Reading the interface of a minibinder against a DNA repair methyltransferase

The surface this binder covers is built from helices and neighboring loops, where leucines and valines lie among polar and charged side chains. It belongs to the methylated-DNA--[protein]-cysteine S-methyltransferase of an Opitutae bacterium.

Target sequence: MEIYYAETPVGNVRITCTYEAVIEVEFIEGHITGRPTTIPKALQSVLRGRQMDDGRGLLSRGTEFQQLVWSTLLKVPFGQTVSYGRIAALLGGKEKARAVGSAVGANPVAILIPCHRILPASDKIGKYRWGVDEKKSLLDWEKVNKHESQLFKSFHRI

Starting minibinder, 91 residues: GRNVKLSREEKEEVKEVLYIILAIAEVVLDFTTGPEEKRRYLALYIRIFRRYVREIDKIPDGEEVDVDEFTERFTQELAKEYKRQLAERNQ

The two are predicted to dock like this:
């Protein structure tokens, strides 16, 4: 189990991973410490988001239902959003919305499992495990930039 | 019904949303392990839905579209085709 720190457009993060899978990404307060480093080639693909089709590099944790929900979020492209209600309907009906919300809130991998891209049925921002300000910043960043490129920069390790 | 005028830009925006719905539906199909009939219905849904998404390209730019009529046609076609397939299997 390795720990890396990185910069993103909306805040610094700690990345917990194996050599080929990301276990956790969480926003941290404060500056990045440690020494500059490179990351393993297998992780480079996962951190670029291009290995998300099978979800193997991002779906190391969670119940079967949580992994189902997170897998649906992985299909929401950069700069796009989907409603909780729409996901719940596809999962079996509107009564699933509370369970979907709970699974979204349990997401261990910020940014890469894009729970910031799911919104309430209204145009409201909704909740986000790491704070509404971070969710807003991510969504605003994605609107301006149009495509995913180098979200994680300046890797460090201790 | 509700009539919506679809510019070129609006057609692309609608297609983007519909492609997301398709991708999510395919994930749900991959995770569905219960009765084979549930899987067959979802696969049929995806097949017909994908065809309707492609039909949006054939709507002339700026043409008014009755959204409720479009949605109803999809729903009716899915129901009809599902009944047809079920009848064939119960022969």
């Amino acid at each position: 189990m390795e720990i890396y720190y990185a910069e993103t457009p909306v805040g610094n993060v700690r990345i917990t991973c194996t050599y080929e899978a990301v276990i956790e990404v969480e926003f941290i307060e404060g500056h990045i410490t440690g020494r500059p480093t490179t990351i393993p080639k297998a992780l480079q693909s996962v951190l670029r988001g291009r290995q998300m089709d099978d979800g193997r590099g991002l779906l190391s944790r969670g119940t079967e239902f949580q992994q189902l929900v997170w897998s649906t979020l992985l299909k929401v492209p950069f700069g796009q959003t989907v409603s909780y209600g729409r996901i719940a309907a596809l999962l079996g009906g509107k009564e699933k919305a509370r369970a979907v919300g709970s699974a979204v809130g349990a997401n261990p991998v910020a940014i890469l499992i894009p729970c910031h891209r799911i919104l309430p049925a209204s145009d409201k921002i909704g909740k986000y495990r790491w704070g509404v300000d971070e969710k807003k910043s991510l969504l605003d960043w994605e609107k301006v930039n149009k495509h995913e490129s180098q979200l994680f920069k300046s890797f460090h390790r201790i | 019904g509700r009539n919506v005028k679809l510019s070129r830009e609006e057609k692309e925006e609608v297609k983007e949303v519909l492609y997301i719905i398709l991708a999510i539906a395919e994930v749900v199909l991959d995770f569905t392990t219960g009765p084979e009939e549930k899987r067959r219905y979802l696969a049929l849904y995806i097949r017909i839905f994908r065809r309707y998404v492609r039909e949006i390209d054939k709507i002339p730019d700026g043409e008014e579209v009755d959204v409720d009529e479009f949605t109803e046609r999809f729903t009716q076609e899915l129901a009809k085709e599902y009944k047809r397939q079920l009848a064939e299997r119960n022969q």

At the start, the binder meets the target mainly through its first helix. Binder Glu16 hydrogen-bonds to target Gln80, while binder Ile20, Ile21, Ala23, Ile24, Val27, Val28 and Phe31 form a nonpolar contact face. Every structure and every effect on binding described here comes from computation, with nothing measured at the bench. Each trial mutates the working design, meaning the best so far, and is compared with it.

Trial 1. What does Ala25Pro do in the binder's first helix? Result: It is computed to be strongly unfavorable. Ala25 only grazes target Leu90, yet with proline there, no reliable bound arrangement is predicted. Proline lacks the backbone NH needed for helical hydrogen bonding, so it probably distorts the helix that carries the contact face.

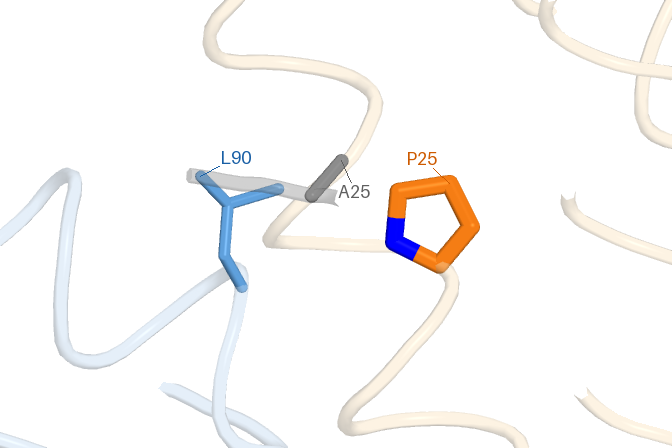
Ala25Pro laid onto the earlier pose near target Leu90, with the old side chain gray, the new one orange and the target residue blue. Each close-up shows one of several predicted models, with close polar atoms joined by dashes; the description keeps to bonds found in a majority of the models.

Trial 2. How does Val28Ile + Phe31Tyr fare? Result: The pair outperforms the starting design in silico and becomes the working design. Ile28 keeps valine's contacts with target Leu90 and Leu91 and also reaches Thr72. Tyr31 still lies against target Gln67, Leu68 and Ser71, adding a hydrogen bond to Ser71, and binder Ile24 picks up target Val82. Fuller packing and the new hydroxyl may both help, but their shares cannot be separated.

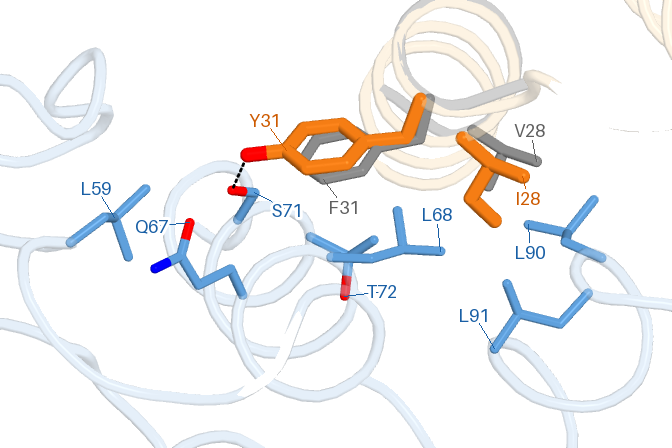
Val28Ile + Phe31Tyr among target Gln67, Leu68, Ser71, Thr72, Leu90 and Leu91.

Trial 3. What happens when Glu16Gln removes a negative charge? Result: The computed outcome is essentially unchanged, and Glu16 stays. Its hydrogen bond to target Gln80 gives way to a faint contact in the variant, which suggests that this bond contributes little.

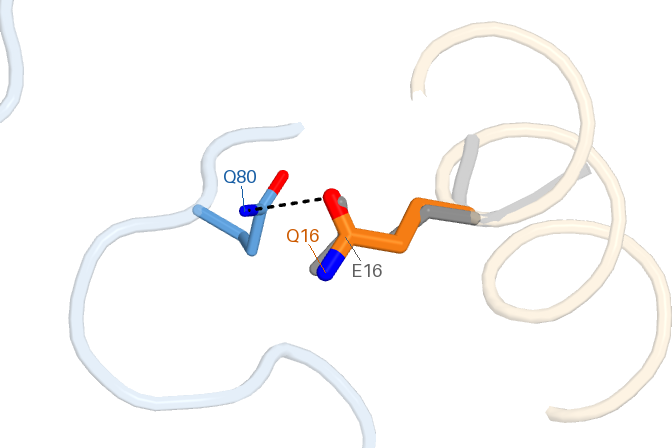
Glu16Gln beside target Gln80, with the old binder laid onto the new pose.

Trial 4. What comes of exchanging nonpolar side chains in Ile24Val + Ile28Leu? Result: The variant underperforms by a wide margin in silico and cannot be docked with confidence. The two isoleucines share target Thr72 and Leu90 as partners. Valine is shorter and leucine branches differently, so shape may matter here, though either mutation could be responsible.

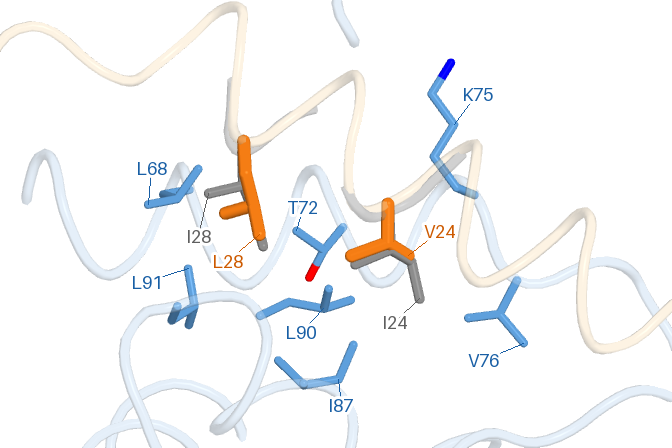
Ile24Val + Ile28Leu among target Leu68, Thr72, Leu90 and Leu91.

Trial 5. And Glu16Ile + Tyr45Arg, spanning the first and second helices? Result: This is computed to be highly unfavorable. Glu16 bonds to target Gln80 and Tyr45 rests on target Leu90, whereas the variant's placement is uncertain. Trial 3 suggests that the hydrogen bond is dispensable, but this pair alone cannot assign the cause.

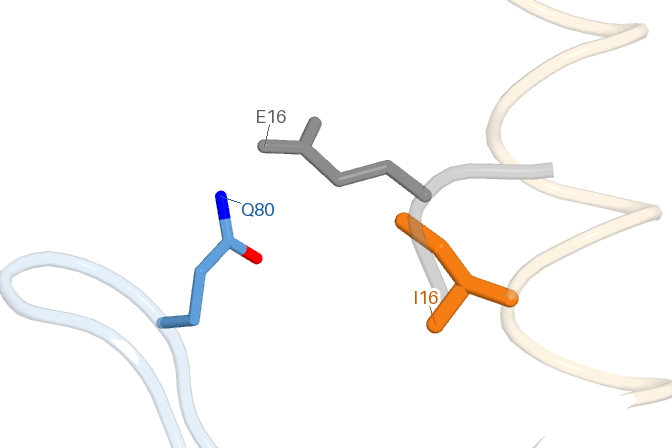
Glu16Ile laid onto the earlier pose beside target Gln80.

Trial 6. Where does Ile21Ala + Ile28Gln lead? Result: It greatly underperforms in silico, leaving no trustworthy model of the complex. Ile21 lies along target Arg86, and Ile28 against target Thr72, Leu90 and Leu91. Trimming one and making the other polar plausibly removes too much nonpolar contact.

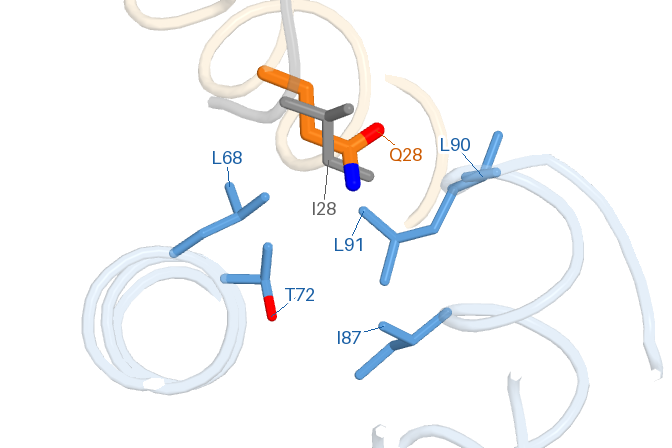
Ile28Gln laid onto the earlier pose near target Thr72, Leu90 and Leu91.

Trial 7. What if Ala23Tyr + Ile28Ser enlarges one side chain and shrinks another? Result: The combination is computed to be very unfavorable, with no settled position on the target. Tyrosine may crowd target Lys75, which Ala23 touches, and serine may leave target Leu90 and Leu91 uncovered. Neither effect is isolated.

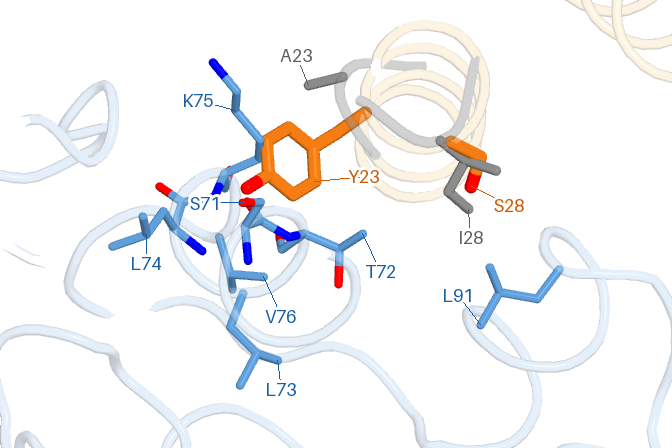
Ala23Tyr + Ile28Ser laid onto the earlier pose near target Ser71, Thr72, Lys75 and Leu91.

Trial 8. How does Glu16Arg + Tyr31Phe compare? Result: It underperforms the working design in silico, and the binder shifts on the target. Arg16 merely brushes target Gln80 and Lys146. Phe31 retains the ring's contacts with target Gln67, Leu68 and Ser71 but loses the hydrogen bond. This fits a useful role for the tyrosine hydroxyl, although the charge reversal could also contribute.

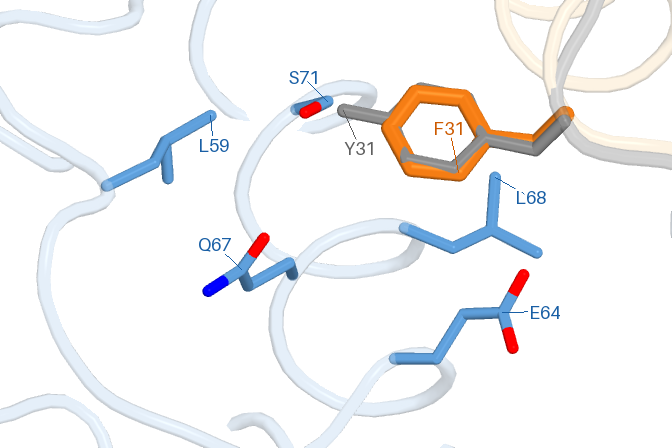
Tyr31Phe with target Leu59, Glu64, Gln67, Leu68 and Ser71.

Trial 9. What does Ile28Thr do by itself? Result: It is computed to be strongly unfavorable, and the bound arrangement becomes uncertain. Threonine keeps isoleucine's branching near the backbone but is shorter and would bring a hydroxyl toward target Leu90 and Leu91. Since the similarly sized valine sits there in the starting design, polarity is the likelier problem.

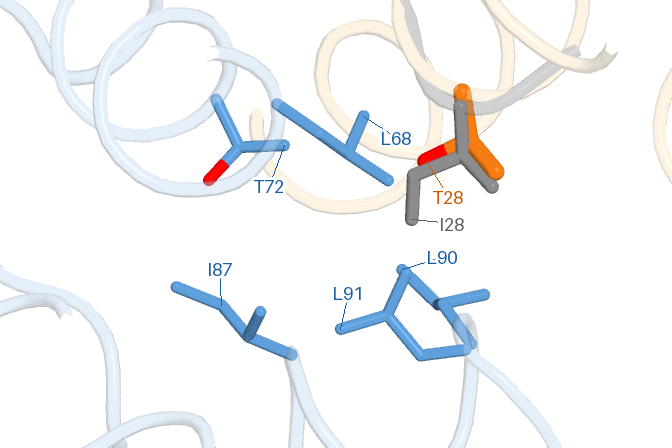
Ile28Thr laid onto the earlier pose near target Thr72, Leu90 and Leu91.

Trial 10. What about Ile20Leu + Ile28Met, which keeps both sites nonpolar? Result: In silico, the pair underperforms severely and yields no dependable complex. Ile20 normally fits against target Val76, Pro77 and Gln80, and Ile28 against target Thr72, Leu90 and Leu91. As in trial 4, hydrophobicity alone appears insufficient at one site or both.

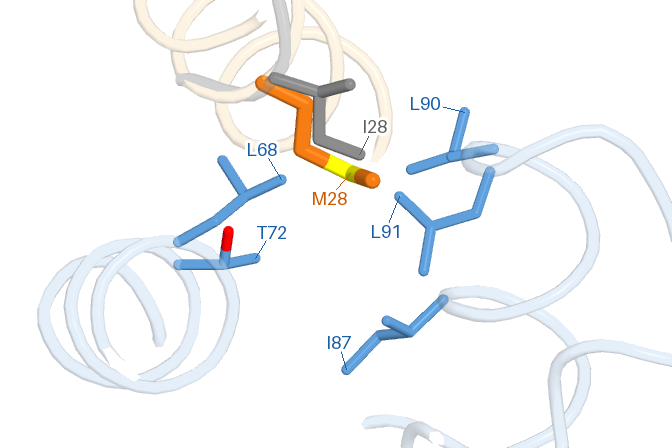
Ile28Met among target Leu68, Thr72, Ile87, Leu90 and Leu91.

Trial 11. How does the interface respond to Val27Met? Result: The mutation is computed to be highly unfavorable. Val27 sits against Ser71, Thr72 and Lys75 on a target helix, and the variant has no clear docking position. The longer methionine probably lacks room where the two helices meet.

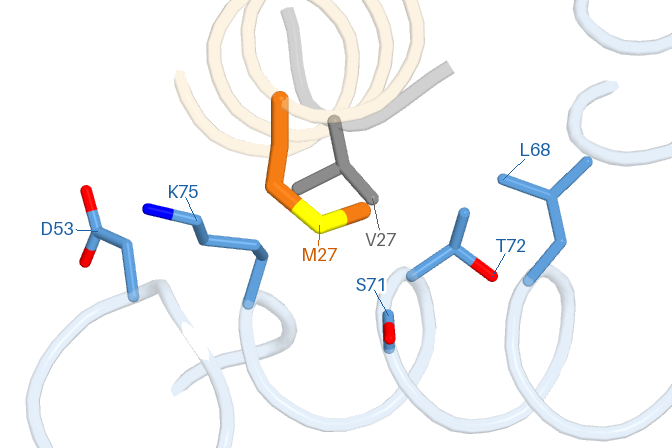
Val27Met near target Asp53, Leu68, Ser71, Thr72 and Lys75.

Trial 12. What follows from Ile24Lys + Ile28Val? Result: The variant underperforms heavily in silico, with no reliable placement. Valine restores the starting residue beside target Leu90 and Leu91, while lysine would put a charge where Ile24 meets target Thr72, Val82 and Leu90. Lysine is the stronger suspect, but it is not tested alone.

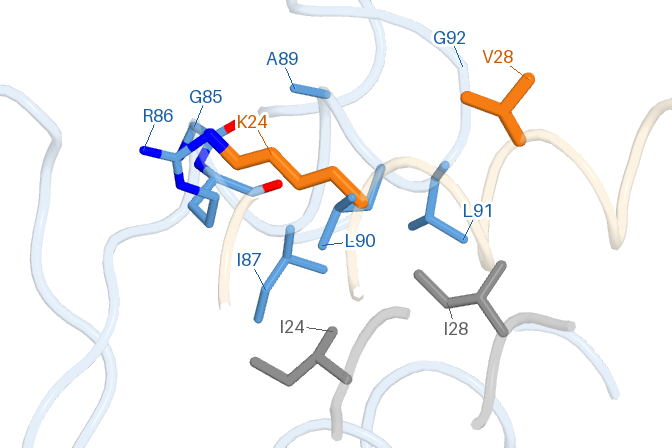
Ile24Lys + Ile28Val laid onto the earlier pose near target Arg86, Ile87, Leu90 and Leu91.

Trial 13. What does Ile24Ser + Ile28Tyr do at the same positions? Result: It is computed to be very unfavorable, and the predicted complex is too uncertain to read. Serine may leave a gap over target Thr72 and Leu90, while tyrosine may be too bulky for the space beside target Leu91.

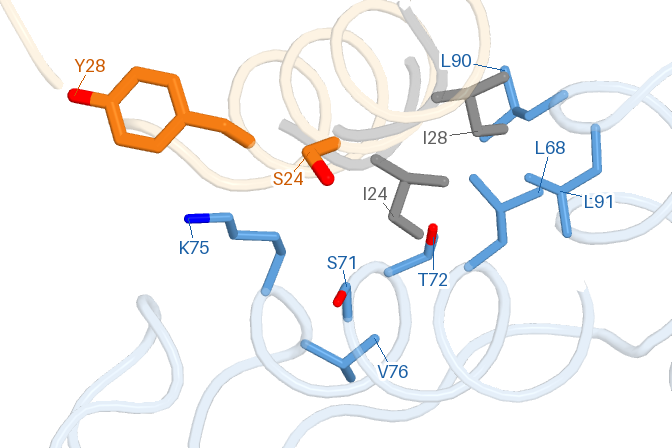
Ile24Ser + Ile28Tyr among target Leu68, Thr72, Leu90 and Leu91.

Trial 14. What is the effect of Ile24Glu alone? Result: It underperforms greatly in silico. Isoleucine's contacts with target Thr72, Val82 and Leu90 give way to an undetermined arrangement. Although target Lys75 and Arg86 are nearby, burying a carboxylate and losing nonpolar packing probably costs more than their charges can repay.

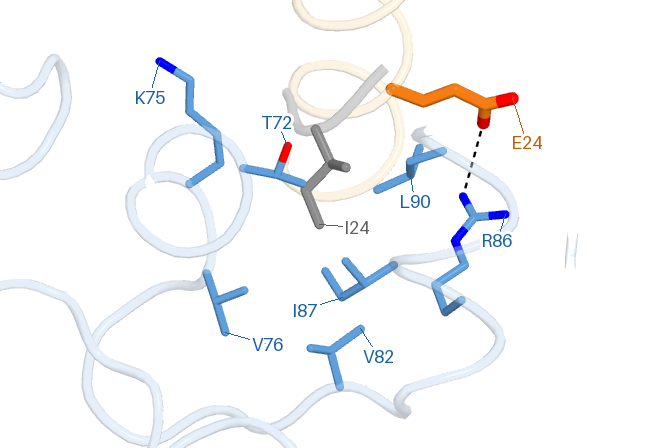
Ile24Glu among target Thr72, Lys75, Val82, Arg86 and Leu90.

Trial 15. How does Glu16Asn + Ala23Glu turn out? Result: The pair is computed to be unfavorable. Glu23 keeps the contact with target Lys75 and adds a salt bridge to it, while Asn16 loses the bond to target Gln80 and finds no lasting partner. The contacts do not reveal which mutation is responsible, but a new salt bridge evidently guarantees no gain.

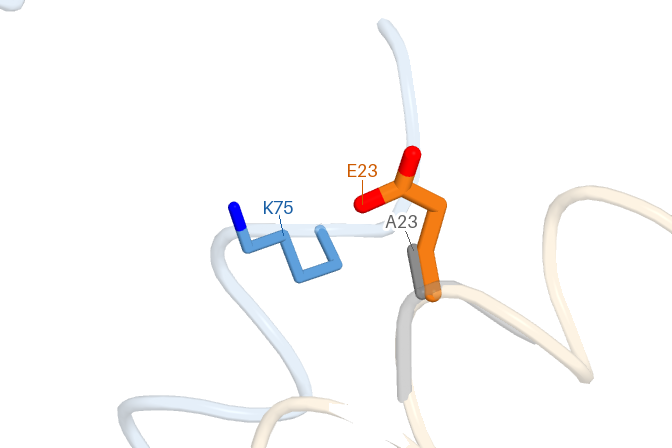
Ala23Glu beside target Lys75.

Trial 16. What does Tyr45Arg do on its own? Result: It underperforms sharply in silico, leaving the binder's position unresolved. The aromatic ring on the second helix covers target Leu90 and may also support the binder's fold, roles that a flexible, charged arginine would likely fill poorly. This mutation is enough to account for trial 5.

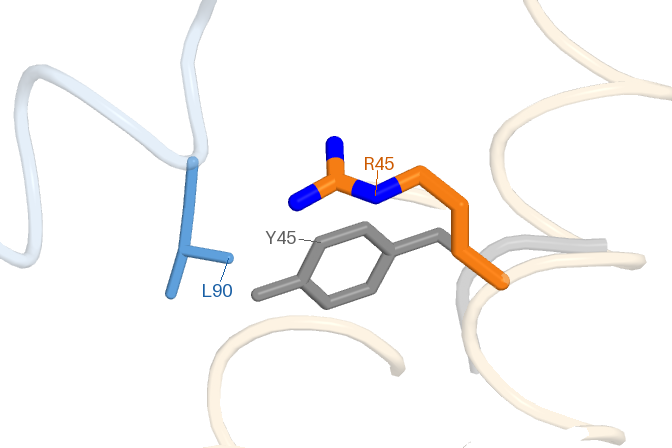
Tyr45Arg beside target Leu90.

Trial 17. What happens when Val17Glu adds a charge to the first helix? Result: It is computed to be strongly favorable and joins the working design. Val17 has no consistent partner, whereas Glu17 forms a salt bridge with target Arg86. Binder Thr71 and Thr75, on the third helix, also gain hydrogen bonds to that arginine, suggesting that glutamate holds it within a polar network. Binder Ile21 gains target Leu90, while binder Ile20, Ile24 and Ala25 lose target Val76, Val82 and Leu90, respectively.

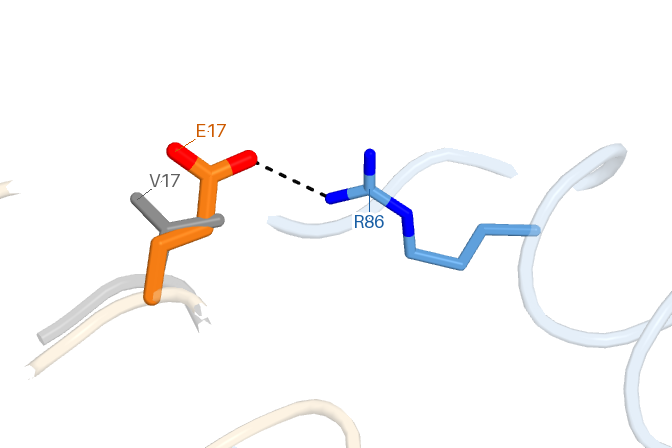
Val17Glu beside target Arg86.

Trial 18. What does Ile21Leu + Ala79Glu bring? Result: It performs about equally in silico and is not carried forward. Leu21 keeps target Arg86 and Leu90. On the third helix, Ala79 only skims target Ala89 and Leu90, whereas Glu79 rests against Ala89 and Gly92. Target Arg86 loses its links to binder Glu17 and Thr75 but gains a backbone hydrogen bond with binder Asp68, and binder Ile24 and Ile28 add contact with target Val82 and Thr72, respectively. The gains and losses may cancel.

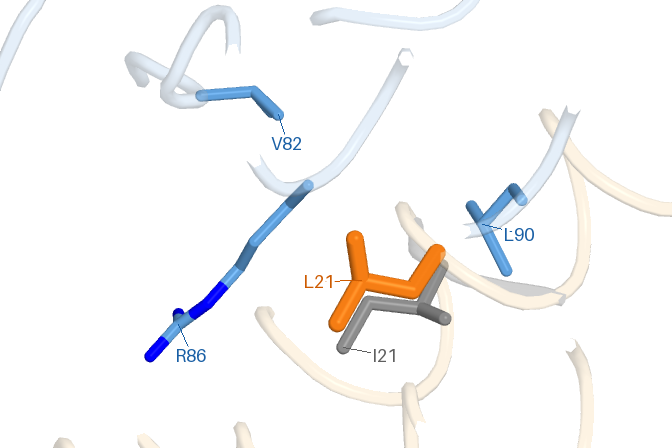
Ile21Leu with target Val82, Arg86 and Leu90.

The best design overall comes from trial 17. It carries Val17Glu + Val28Ile + Phe31Tyr, far outperforms the start in silico, and has a confidently predicted interface.

Final sequence: GRNVKLSREEKEEVKEELYIILAIAEVILDYTTGPEEKRRYLALYIRIFRRYVREIDKIPDGEEVDVDEFTERFTQELAKEYKRQLAERNQ

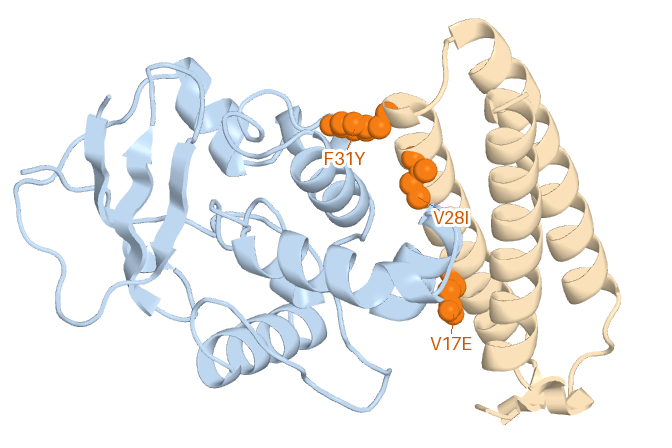
The whole final complex, with the target pale blue, the binder pale orange and the side chains from Val17Glu + Val28Ile + Phe31Tyr as orange spheres.

What, then, does this target want from a binder? The predictions favor a closely fitted nonpolar face, with binder Ile24, Val27 and Ile28 covering the region around target Thr72, Leu90 and Leu91, flanked by binder Ile20, Ile21 and Ala23. Binder Tyr45, Leu78 and Tyr82 extend the cover over those leucines, though only Tyr45 is tested.

Around this face, the predictions favor polar groups with a partner in reach. Glutamate at binder position 17 engages target Arg86 alongside binder Thr71 and Thr75. Tyrosine at position 31, favored together with Ile28, bonds to target Ser71. Position 16 accepts glutamate or glutamine.

The predictions argue against proline at binder position 25, charge at 24, a polar side chain at 28, a long one at 27 and arginine at 45. Even conservative swaps among the isoleucines at 20, 24 and 28 call for caution, although that evidence comes only from paired mutations.